Designing a minibinder against FolD

The starting design is an 87-residue helical minibinder that lays its first and third helices against the bifunctional protein FolD from Pseudomonadota. All structures and binding outcomes described here are computed; none was measured.

Target sequence: MTARILDGKRIANELLDQIAGRVAARQEQGLRTPGLAVILVGSDPASAVYVRNKRRACDQVGFNSFGFDLPAETPQDELFALIDRLNADPDVHGILVQSPLPPHIDEDALVDRIDPSKDVDGFQAINIGRLALRRFGLRPCTPKGVMTLLGHTDQPVRGKHAVIVGVSNHVGRPLGLELLIAGATTTSCHRFTPDLEAHVRRADIVVVAVGKPGLVKGEWIKPGAVVVDVGINRLDDGRLVGDVEFETAAERAGWITPVPGGVGPMTVATLIENTLEAAEMADAG

Starting binder sequence: QEEEEYENEFDDLVIVILEEAKEEIKKNAKSLEEFRELKEEVLAAIAEAAIEKGVDLKEYIEFVEIFLAWFDEQLKAFLKKKKKKDQ

Computed backbone of the complex, before any changes:
């Protein structure tokens, strides 16, 4: 194995330690403790685990954590009223509505109701628009976390050819914008892309976010490339793997994220970072 | 006791197990026997993951309770549909 490991778990822990220190310094200065409100509607089990992890991260860094566990049948108007109340609460700096929502809830309308300055997930249309126009705003967590990981390599993004495999609203689309801003030449690949291999073979940076184990073959990796694997899949034998054939890719790549322990830890750490940034912006204004 | 890491392999395993369970119910759970089989499979998978990762009993029980709360809702919904059809 010739690749160096982009150790997302270590980098995330370092970021969280820095944030905890900044929270302590804010409290000594008499500034508000950053507060994150997490809304869970219904009993979706994966969502419950994600919310538990976010709450534990808040505790670790010393944030105020405001949990709202609501019944699956909660009317949409009650959710709007809750968001309005949280928008107005100076102790709440971030508001997150855990996806997926029950079918009777218009998720886009609910997210758009959140004050853009408290949209710590960064997916509200206004914040995506700010990203696209290179304006200041809160950025989606997973793409921002990928950019942080790339910053820990010896491979500057500027001038590189970046191939993004997967075009979801949550990862691939905003990541393409982040890489363009950083000065990469970007190619976005998806299910309609003929000859995916040809695109990957030319890439200096490959990011894969599809959810299909082994989609990107290790032999396709350009020698020395940076490989960021966002996918997480469970094999029949119970092992967790990404979308990239790790063992063969690691023989060619310069840098590679593991799965688990690569991108996943960065997503939650970046949510915490966004919430602190939201609190800092509130102080200024 | 050991401080739980911010994000760890057990959490990731359980999330994927739970996502698989959701898909299995959508596709294949057409009878009480299939619901029972799924419940047993998921509980066994969570237990196996907990043993493999050395997770303490409290953390293991939390995830079991998360799964069971959701599973019970799915089963109740299925029984309601079946009762209406049988009428």
């Amino acid at each position: 194995m010739t690749a160096r490991i982009l150790d997302g778990k270590r980098i995330a822990n370092e970021l969280l330690d820095q944030i905890a220190g900044r929270v302590a310094a804010r409290q000594e200065q008499g500034l508000r403790t950053p507060g994150l409100a997490v809304i869970l509607v219904g009993s979706d089990p994966a969502s419950a685990v994600y919310v538990r992890n976010k709450r534990r991260a808040c505790d670790q860094v010393g944030f105020n954590s405001f949990g709202f566990d609501l019944p699956a049948e909660t009317p949409q108007d009650e959710l709007f009223a809750l968001i309005d109340r949280l928008n107005a609460d100076p102790d709440v700096h971030g508001i997150l509505v855990q996806s997926p929502l029950p079918p009777h809830i218009d998720e886009d309308a609910l997210v758009d109701r959140i004050d853009p300055s408290k949209d710590v997930d960064g997916f509200q249309a206004i914040n995506i628009g700010r990203l696209a126009l290179r304006r200041f705003g809160l950025r989606p967590c997973t793409p921002k976390g990928v950019m942080t990981l790339l910053g820990h390599t010896d491979q500057p993004v500027r001038g590189k050819h970046a191939v993004i495999v997967g075009v979801s609203n949550h990862v691939g689309r905003p990541l393409g914008l982040e890489l363009l801003i950083a000065g990469a030449t970007t190619t976005s690949c998806h299910r309609f892309t003929p000859d995916l291999e040809a695109h990957v073979r030319r890439a200096d940076i490959v990011v894969v976010a599809v959810g299909k184990p082994g989609l990107v073959k290790g032999e396709w990796i350009k020698p020395g490339a940076v490989v960021v694997d966002v996918g997480i899949n469970r094999l029949d034998d119970g092992r967790l793997v990404g979308d990239v054939e790790f063992e063969t890719a690691a023989e060619r790549a310069g840098w590679i994220t593991p799965v688990p322990g690569g991108v996943g830890p960065m997503t939650v750490a970046t949510l915490i970072e966004n919430t602190l940034e939201a609190a800092e912006m509130a102080d200024a204004g | 006791q050991e401080e739980e890491e911010y994000e760890n392999e057990f959490d990731d395993l359980v999330i994927v197990i739970l996502e698989e369970a959701k898909e299995e119910i959508k596709k294949n759970a057409k009878s009480l026997e299939e619901f029972r089989e799924l419940k047993e499979e998921v509980l066994a998978a969570i237990a196996e993951a907990a043993i493999e990762k050395g997770v303490d009993l409290k953390e293991y029980i939390e995830f079991v309770e998360i799964f069971l709360a959701w599973f019970d809702e799915q089963l109740k919904a299925f029984l309601k549909k079946k009762k209406k059809k049988d009428q």

In the binder's opening loop, Tyr6 rests against target Leu16, Ala57 and Val268. Along the first helix, binder Leu13, Val16 and Ile17 cover target Arg234 and Leu240, which lie in strands, while binder Ile15 meets target Val49 and Tyr50. Binder Leu18, Ile66 and Trp70 gather around target Pro45, and several acidic binder residues pair with target Arg52 and Arg56.

If we swap in Tyr6Trp and Trp70Thr, does the binder hold the target any differently? Yes, its predicted hold weakens, and the starting design stays the running best. The variant cannot be placed reliably, so its contacts are unknown. A larger ring may fit poorly beside target Leu16, or threonine may leave target Pro45 uncovered, but the two changes cannot be separated.

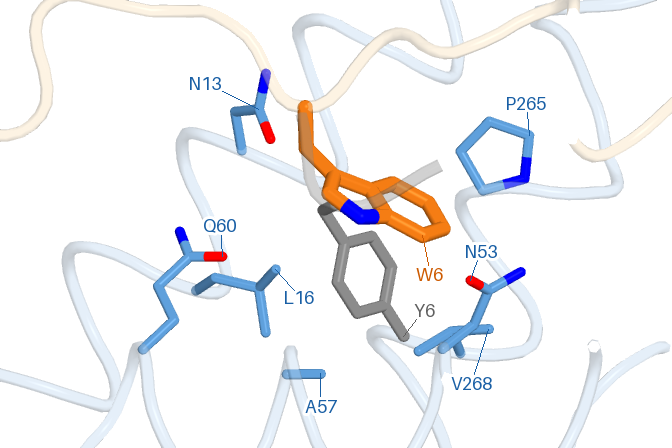
Tyr6Trp, with the old side chain in gray, the new one in orange, and target residues including Leu16, Ala57 and Val268 in blue. Here and below, any dashes link polar atoms that lie close in one sampled model; the text counts only contacts that most of the models share.

Is binding better after Glu4Tyr and Asp11Glu, or not? Not better: predicted binding is about the same, and neither change is kept. Binder Glu11 retains the aspartate's links to target Arg52 and Asn53 and adds a salt bridge to target Arg56. Binder position 4 gives up its own bridge to that arginine and only grazes target Gln60, so gain and loss may cancel.

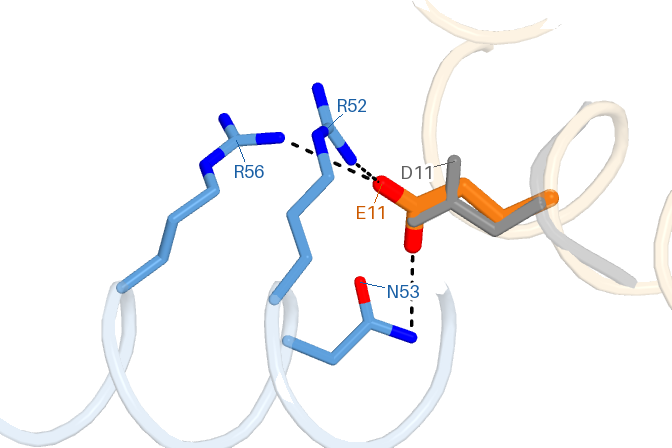
Asp11Glu beside target Arg52, Asn53 and Arg56.

Compare the Asp11Trp variant with the running best: which binds more tightly? The variant is predicted to, and it becomes the running best. This first-helix position trades a salt bridge to target Arg52 and a hydrogen bond to target Asn53 for packing against target Val49 and Arg52. A broad ring can cover both a valine and the flank of an arginine, which may suit this spot better than another negative charge.

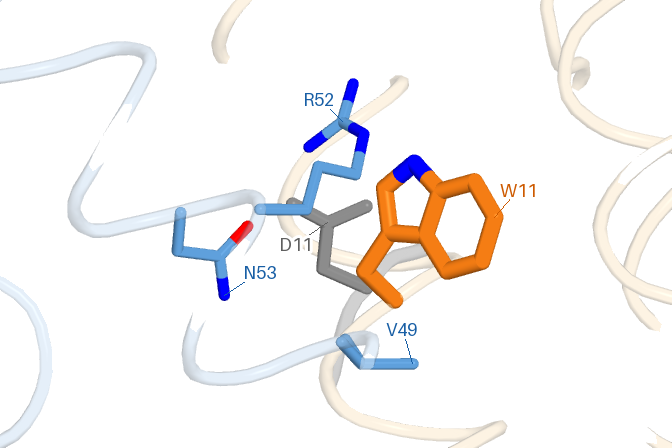
Asp11Trp beside target Val49, Arg52 and Asn53.

If Trp70Tyr were adopted, would it be worth keeping? No, predicted binding declines sharply. From the third helix, either ring lies against target Ser43 and Pro45, though the smaller tyrosine may cover them less well. Farther off, the binder's first helix loses packing against target Ile232 and Arg234, suggesting a shift in how it sits.

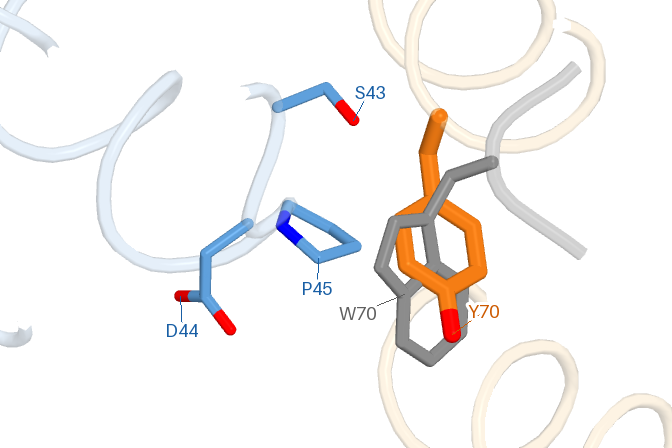
Trp70Tyr beside target Ser43, Asp44 and Pro45.

Will the target be bound less tightly after Leu13Tyr and Phe63Leu? No, far more tightly in the prediction, and both changes join the running best. Binder Leu13 lay against target Arg234 and Leu240; the tyrosine lies against target Arg239 and Leu240. In the third helix, binder Phe63 covered target Pro45 and Val49, whereas leucine only brushes the valine. A flat ring along the target's strand is a plausible source of the gain, though this round alone cannot assign credit.

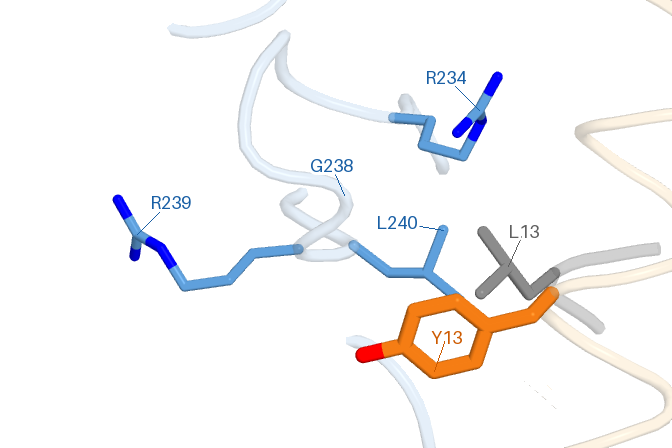
Leu13Tyr beside target Arg234, Gly238, Arg239 and Leu240.

With Asn8Tyr and Trp70Tyr swapped in, does the binder hold on any differently? Yes, its modelled hold is much weaker, and both are dropped. Binder position 8, in the loop, goes from having no stable partner to touching target Lys9, while binder Tyr70 stays against target Ser43 and Pro45. The first helix loses packing against target Asp44, Ala46 and Arg234. Given its earlier result, Trp70Tyr is the likelier cause.

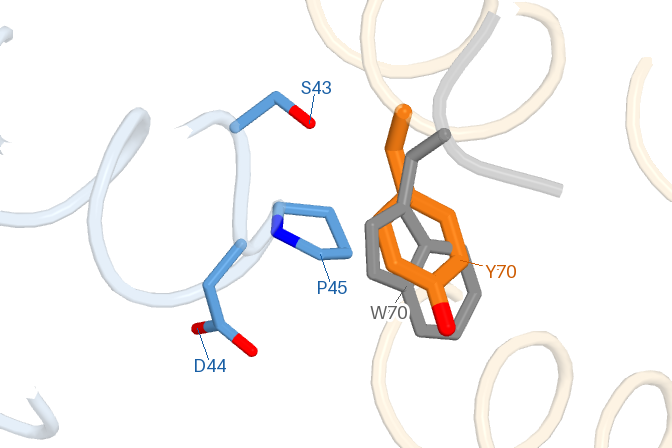
Trp70Tyr with target Ser43, Asp44 and Pro45.

Is binding better when Trp70Tyr alone is made in this running best? No, it is predicted to be far worse, so tryptophan stays. The ring keeps the same partners, but nearby binder Leu18 and Lys22 lose their packing against target Ala46 and Asp44, respectively. The larger tryptophan may help seat this whole end of the interface.

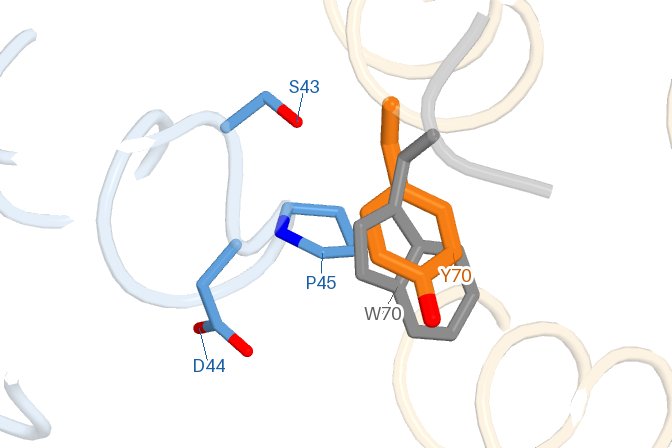
Trp70Tyr near target Ser43, Asp44 and Pro45.

Which binds more tightly, the running best or a variant with Glu9Leu and Lys22Val? The running best, by a wide predicted margin. Binder Leu9 settles against target Pro260, which the glutamate only skimmed. Farther along the first helix, binder Val22 touches target Pro45 but cannot make the lysine's salt bridge to target Asp44. Losing that pair may outweigh the new nonpolar contacts, although neither change is isolated.

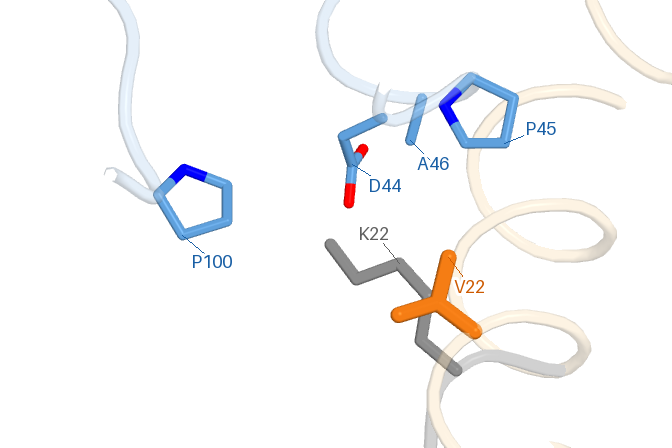
Lys22Val beside target Asp44, Pro45, Ala46 and Pro100.

Would Asn8Tyr and Leu18Phe be worth keeping for binding? No, computed binding falls steeply. Binder position 8 finds no lasting partner with either side chain. In the first helix, binder Phe18 keeps the leucine's contacts with target Pro45 and Ala46 and also reaches target Val49. These contacts do not explain the loss.

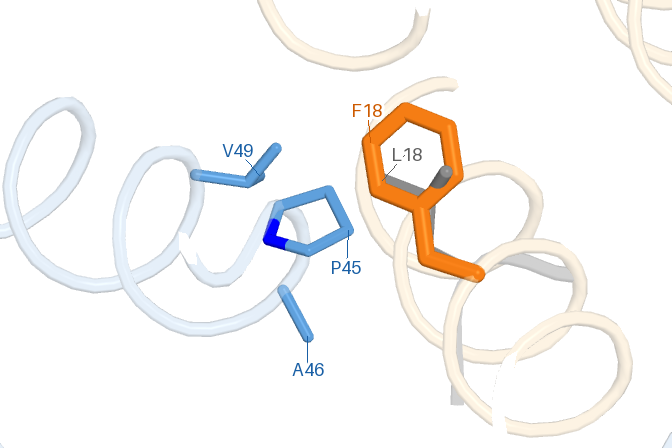
Leu18Phe beside target Pro45, Ala46 and Val49.

Will the target be bound less tightly after Glu7Asp and Ile17Leu? Yes, much less tightly by prediction, and the pair is discarded. The shorter acid at binder position 7 pairs with target Lys9 instead of target Arg52, and binder Leu17 hardly reaches target Arg234, where the isoleucine rested. Either a rearranged loop or looser helix packing could be responsible, even though both changes look conservative.

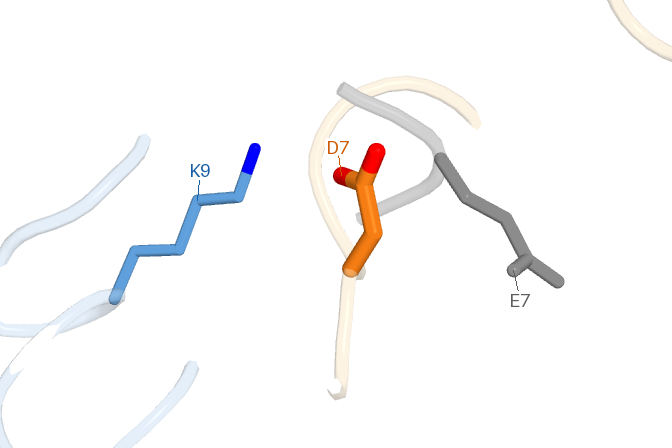
Glu7Asp near target Lys9, with the old binder overlaid on the new pose.

If we swap in Glu59Asp, does the binder hold on any differently? Yes, its predicted hold is far weaker, so glutamate stays. This third-helix position keeps its salt bridge to target Arg52 and adds one to target Arg56. The contacts offer no clear reason for the decline, and they show that extra salt bridges need not improve a design.

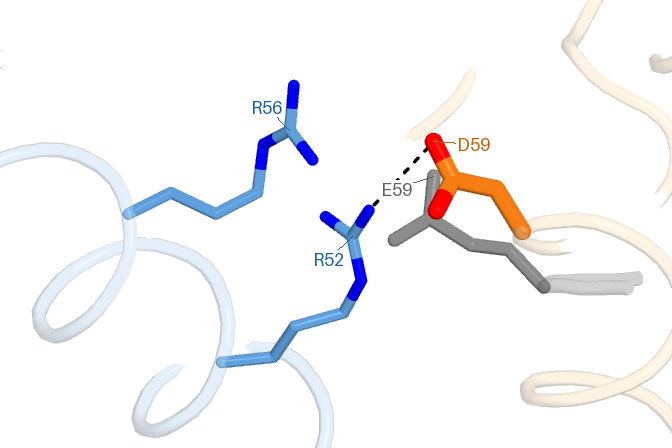
Glu59Asp beside target Arg52 and Arg56.

Is binding better after Glu19Gln, or not? It is predicted to be worse, and the change is dropped. Both side chains reach from the first helix to target Ala46, but only the glutamate hydrogen-bonds to target Tyr50. A charged carboxylate is a stronger acceptor than an amide, which may explain the preference despite the nearby negative charge of target Asp44.

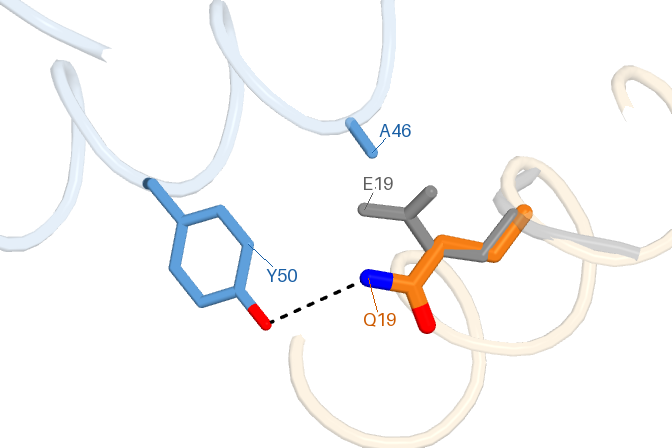
Glu19Gln beside target Ala46 and Tyr50.

Compare the Tyr13Leu variant with the running best: which binds more tightly? The running best does, and the predicted gap is large. Leucine still touches target Leu240 but no longer meets target Arg239. Because binder Leu63 is unchanged, this reversal isolates the value of binder Tyr13, which probably comes from its ring spanning both target residues.

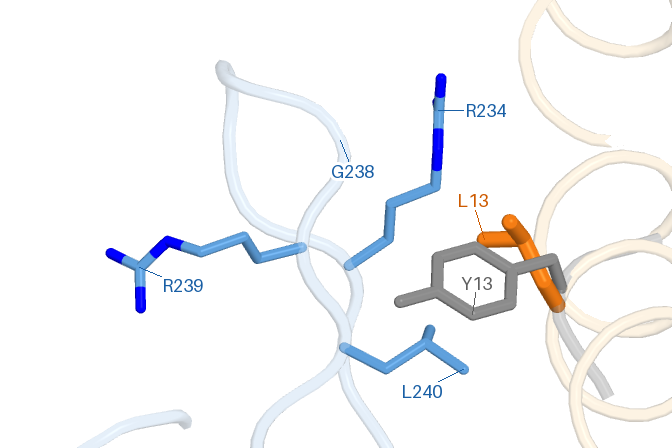
Tyr13Leu beside target Arg234, Gly238, Arg239 and Leu240.

If Asn8Tyr and Glu52Arg were adopted in the binder, would they be worth keeping? No, expected binding drops greatly. Neither binder Asn8 nor binder Glu52, in the second helix, had a consistent target contact, and the variant has no dependable placement to explain the result. Asn8Tyr has appeared only in losing variants, but always with a companion change.

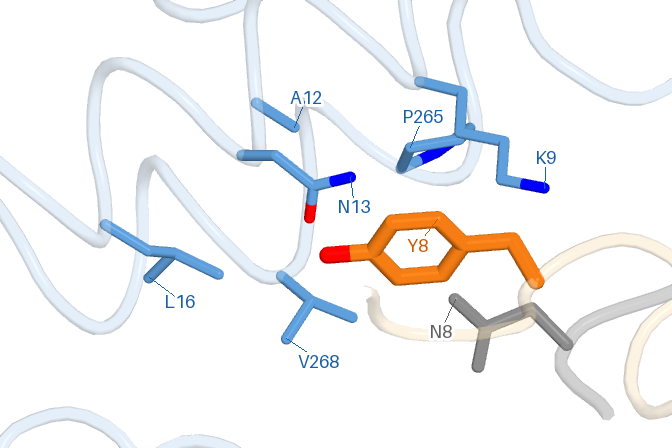
Asn8Tyr with target residues including Lys9, Asn13 and Pro265.

Will the target be bound less tightly after Asn8Tyr and Glu9Leu? Yes, far less tightly in the model, and neither is kept. Of the original pair, only binder Glu9 made even light steady contact, with target Lys9 and Pro260, and the variant's position is too uncertain to interpret. The junction of loop and helix may prefer its more polar side chains.

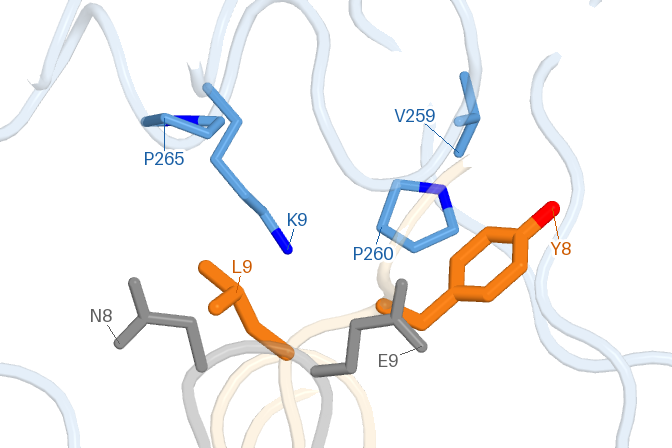
Asn8Tyr and Glu9Leu near target Lys9, Pro260 and Pro265, with the variant overlaid on the earlier design's pose.

If we swap in Glu7Met and Ala69Lys, does the binder hold on any differently? Yes, it is predicted to hold better, and both enter the running best. Binder position 7 exchanges its salt bridge with target Arg52 for nonpolar contact with target Pro265. Binder Glu5 now pairs with that arginine, while binder Glu59 lets go. Binder position 69, in the third helix, has no stable target contact before or after, so methionine seems the likelier contributor, though it is not tested alone.

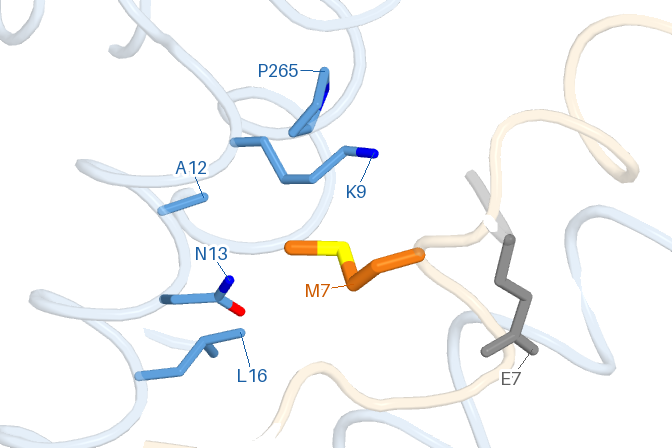
Glu7Met near target Lys9, Leu16 and Pro265, with the old binder overlaid on the new pose.

Is binding better after Met7Glu and Trp70Tyr, or not? It is predicted to be much worse, and the running best stands. Binder Glu7 leaves target Pro265 to pair with target Arg52 and Arg56, while binder Tyr70 keeps target Pro45 but loses target Ser43. Trp70Tyr was costly by itself, so this round cannot establish what the methionine contributes.

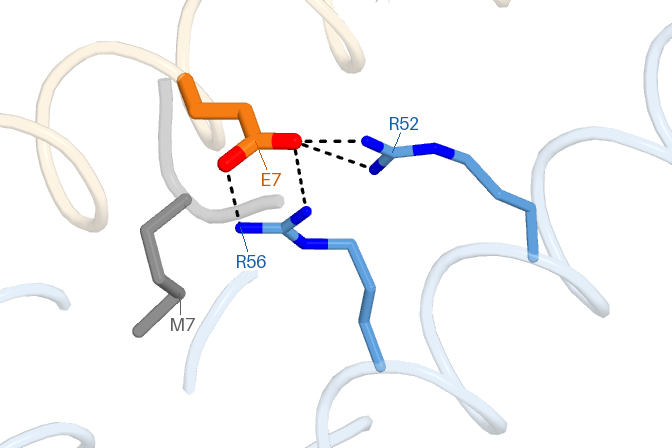
Met7Glu near target Arg52 and Arg56, with the old binder overlaid on the new pose.

The best design overall carries Glu7Met, Asp11Trp, Leu13Tyr, Phe63Leu and Ala69Lys. It is predicted to bind far better than the start, with a confidently modelled interface.

Final binder sequence: QEEEEYMNEFWDYVIVILEEAKEEIKKNAKSLEEFRELKEEVLAAIAEAAIEKGVDLKEYIELVEIFLKWFDEQLKAFLKKKKKKDQ

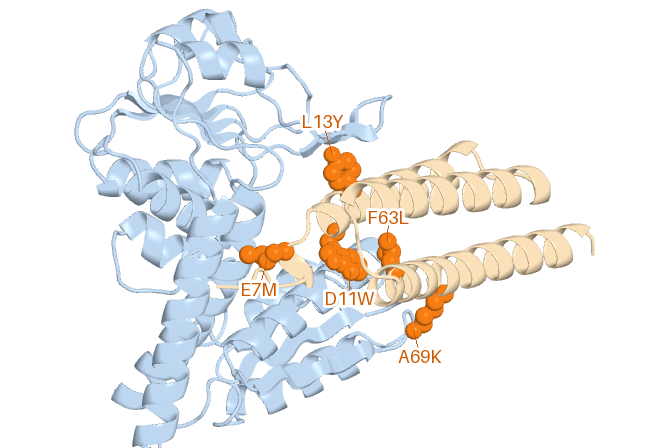
The final complex, with the target in pale blue, the binder in pale orange, and side chains that differ from the start as orange spheres.

Against this target, the predictions favor large aromatic side chains at three binder positions: Trp11 against target Val49 and Arg52, Tyr13 across target Arg239 and Leu240, and Trp70 over target Ser43 and Pro45. They also favor glutamate at binder positions 19 and 59. Less certainly, since the evidence comes from paired changes, they favor binder Met7 against target Pro265, binder Ile17 against target Arg234, binder Leu18 against target Pro45, and binder Lys22 paired with target Asp44. They argue against shrinking binder Tyr13 or Trp70, shortening binder Glu59 or neutralizing binder Glu19, and they suggest caution with tyrosine at binder position 8 or leucine at position 9.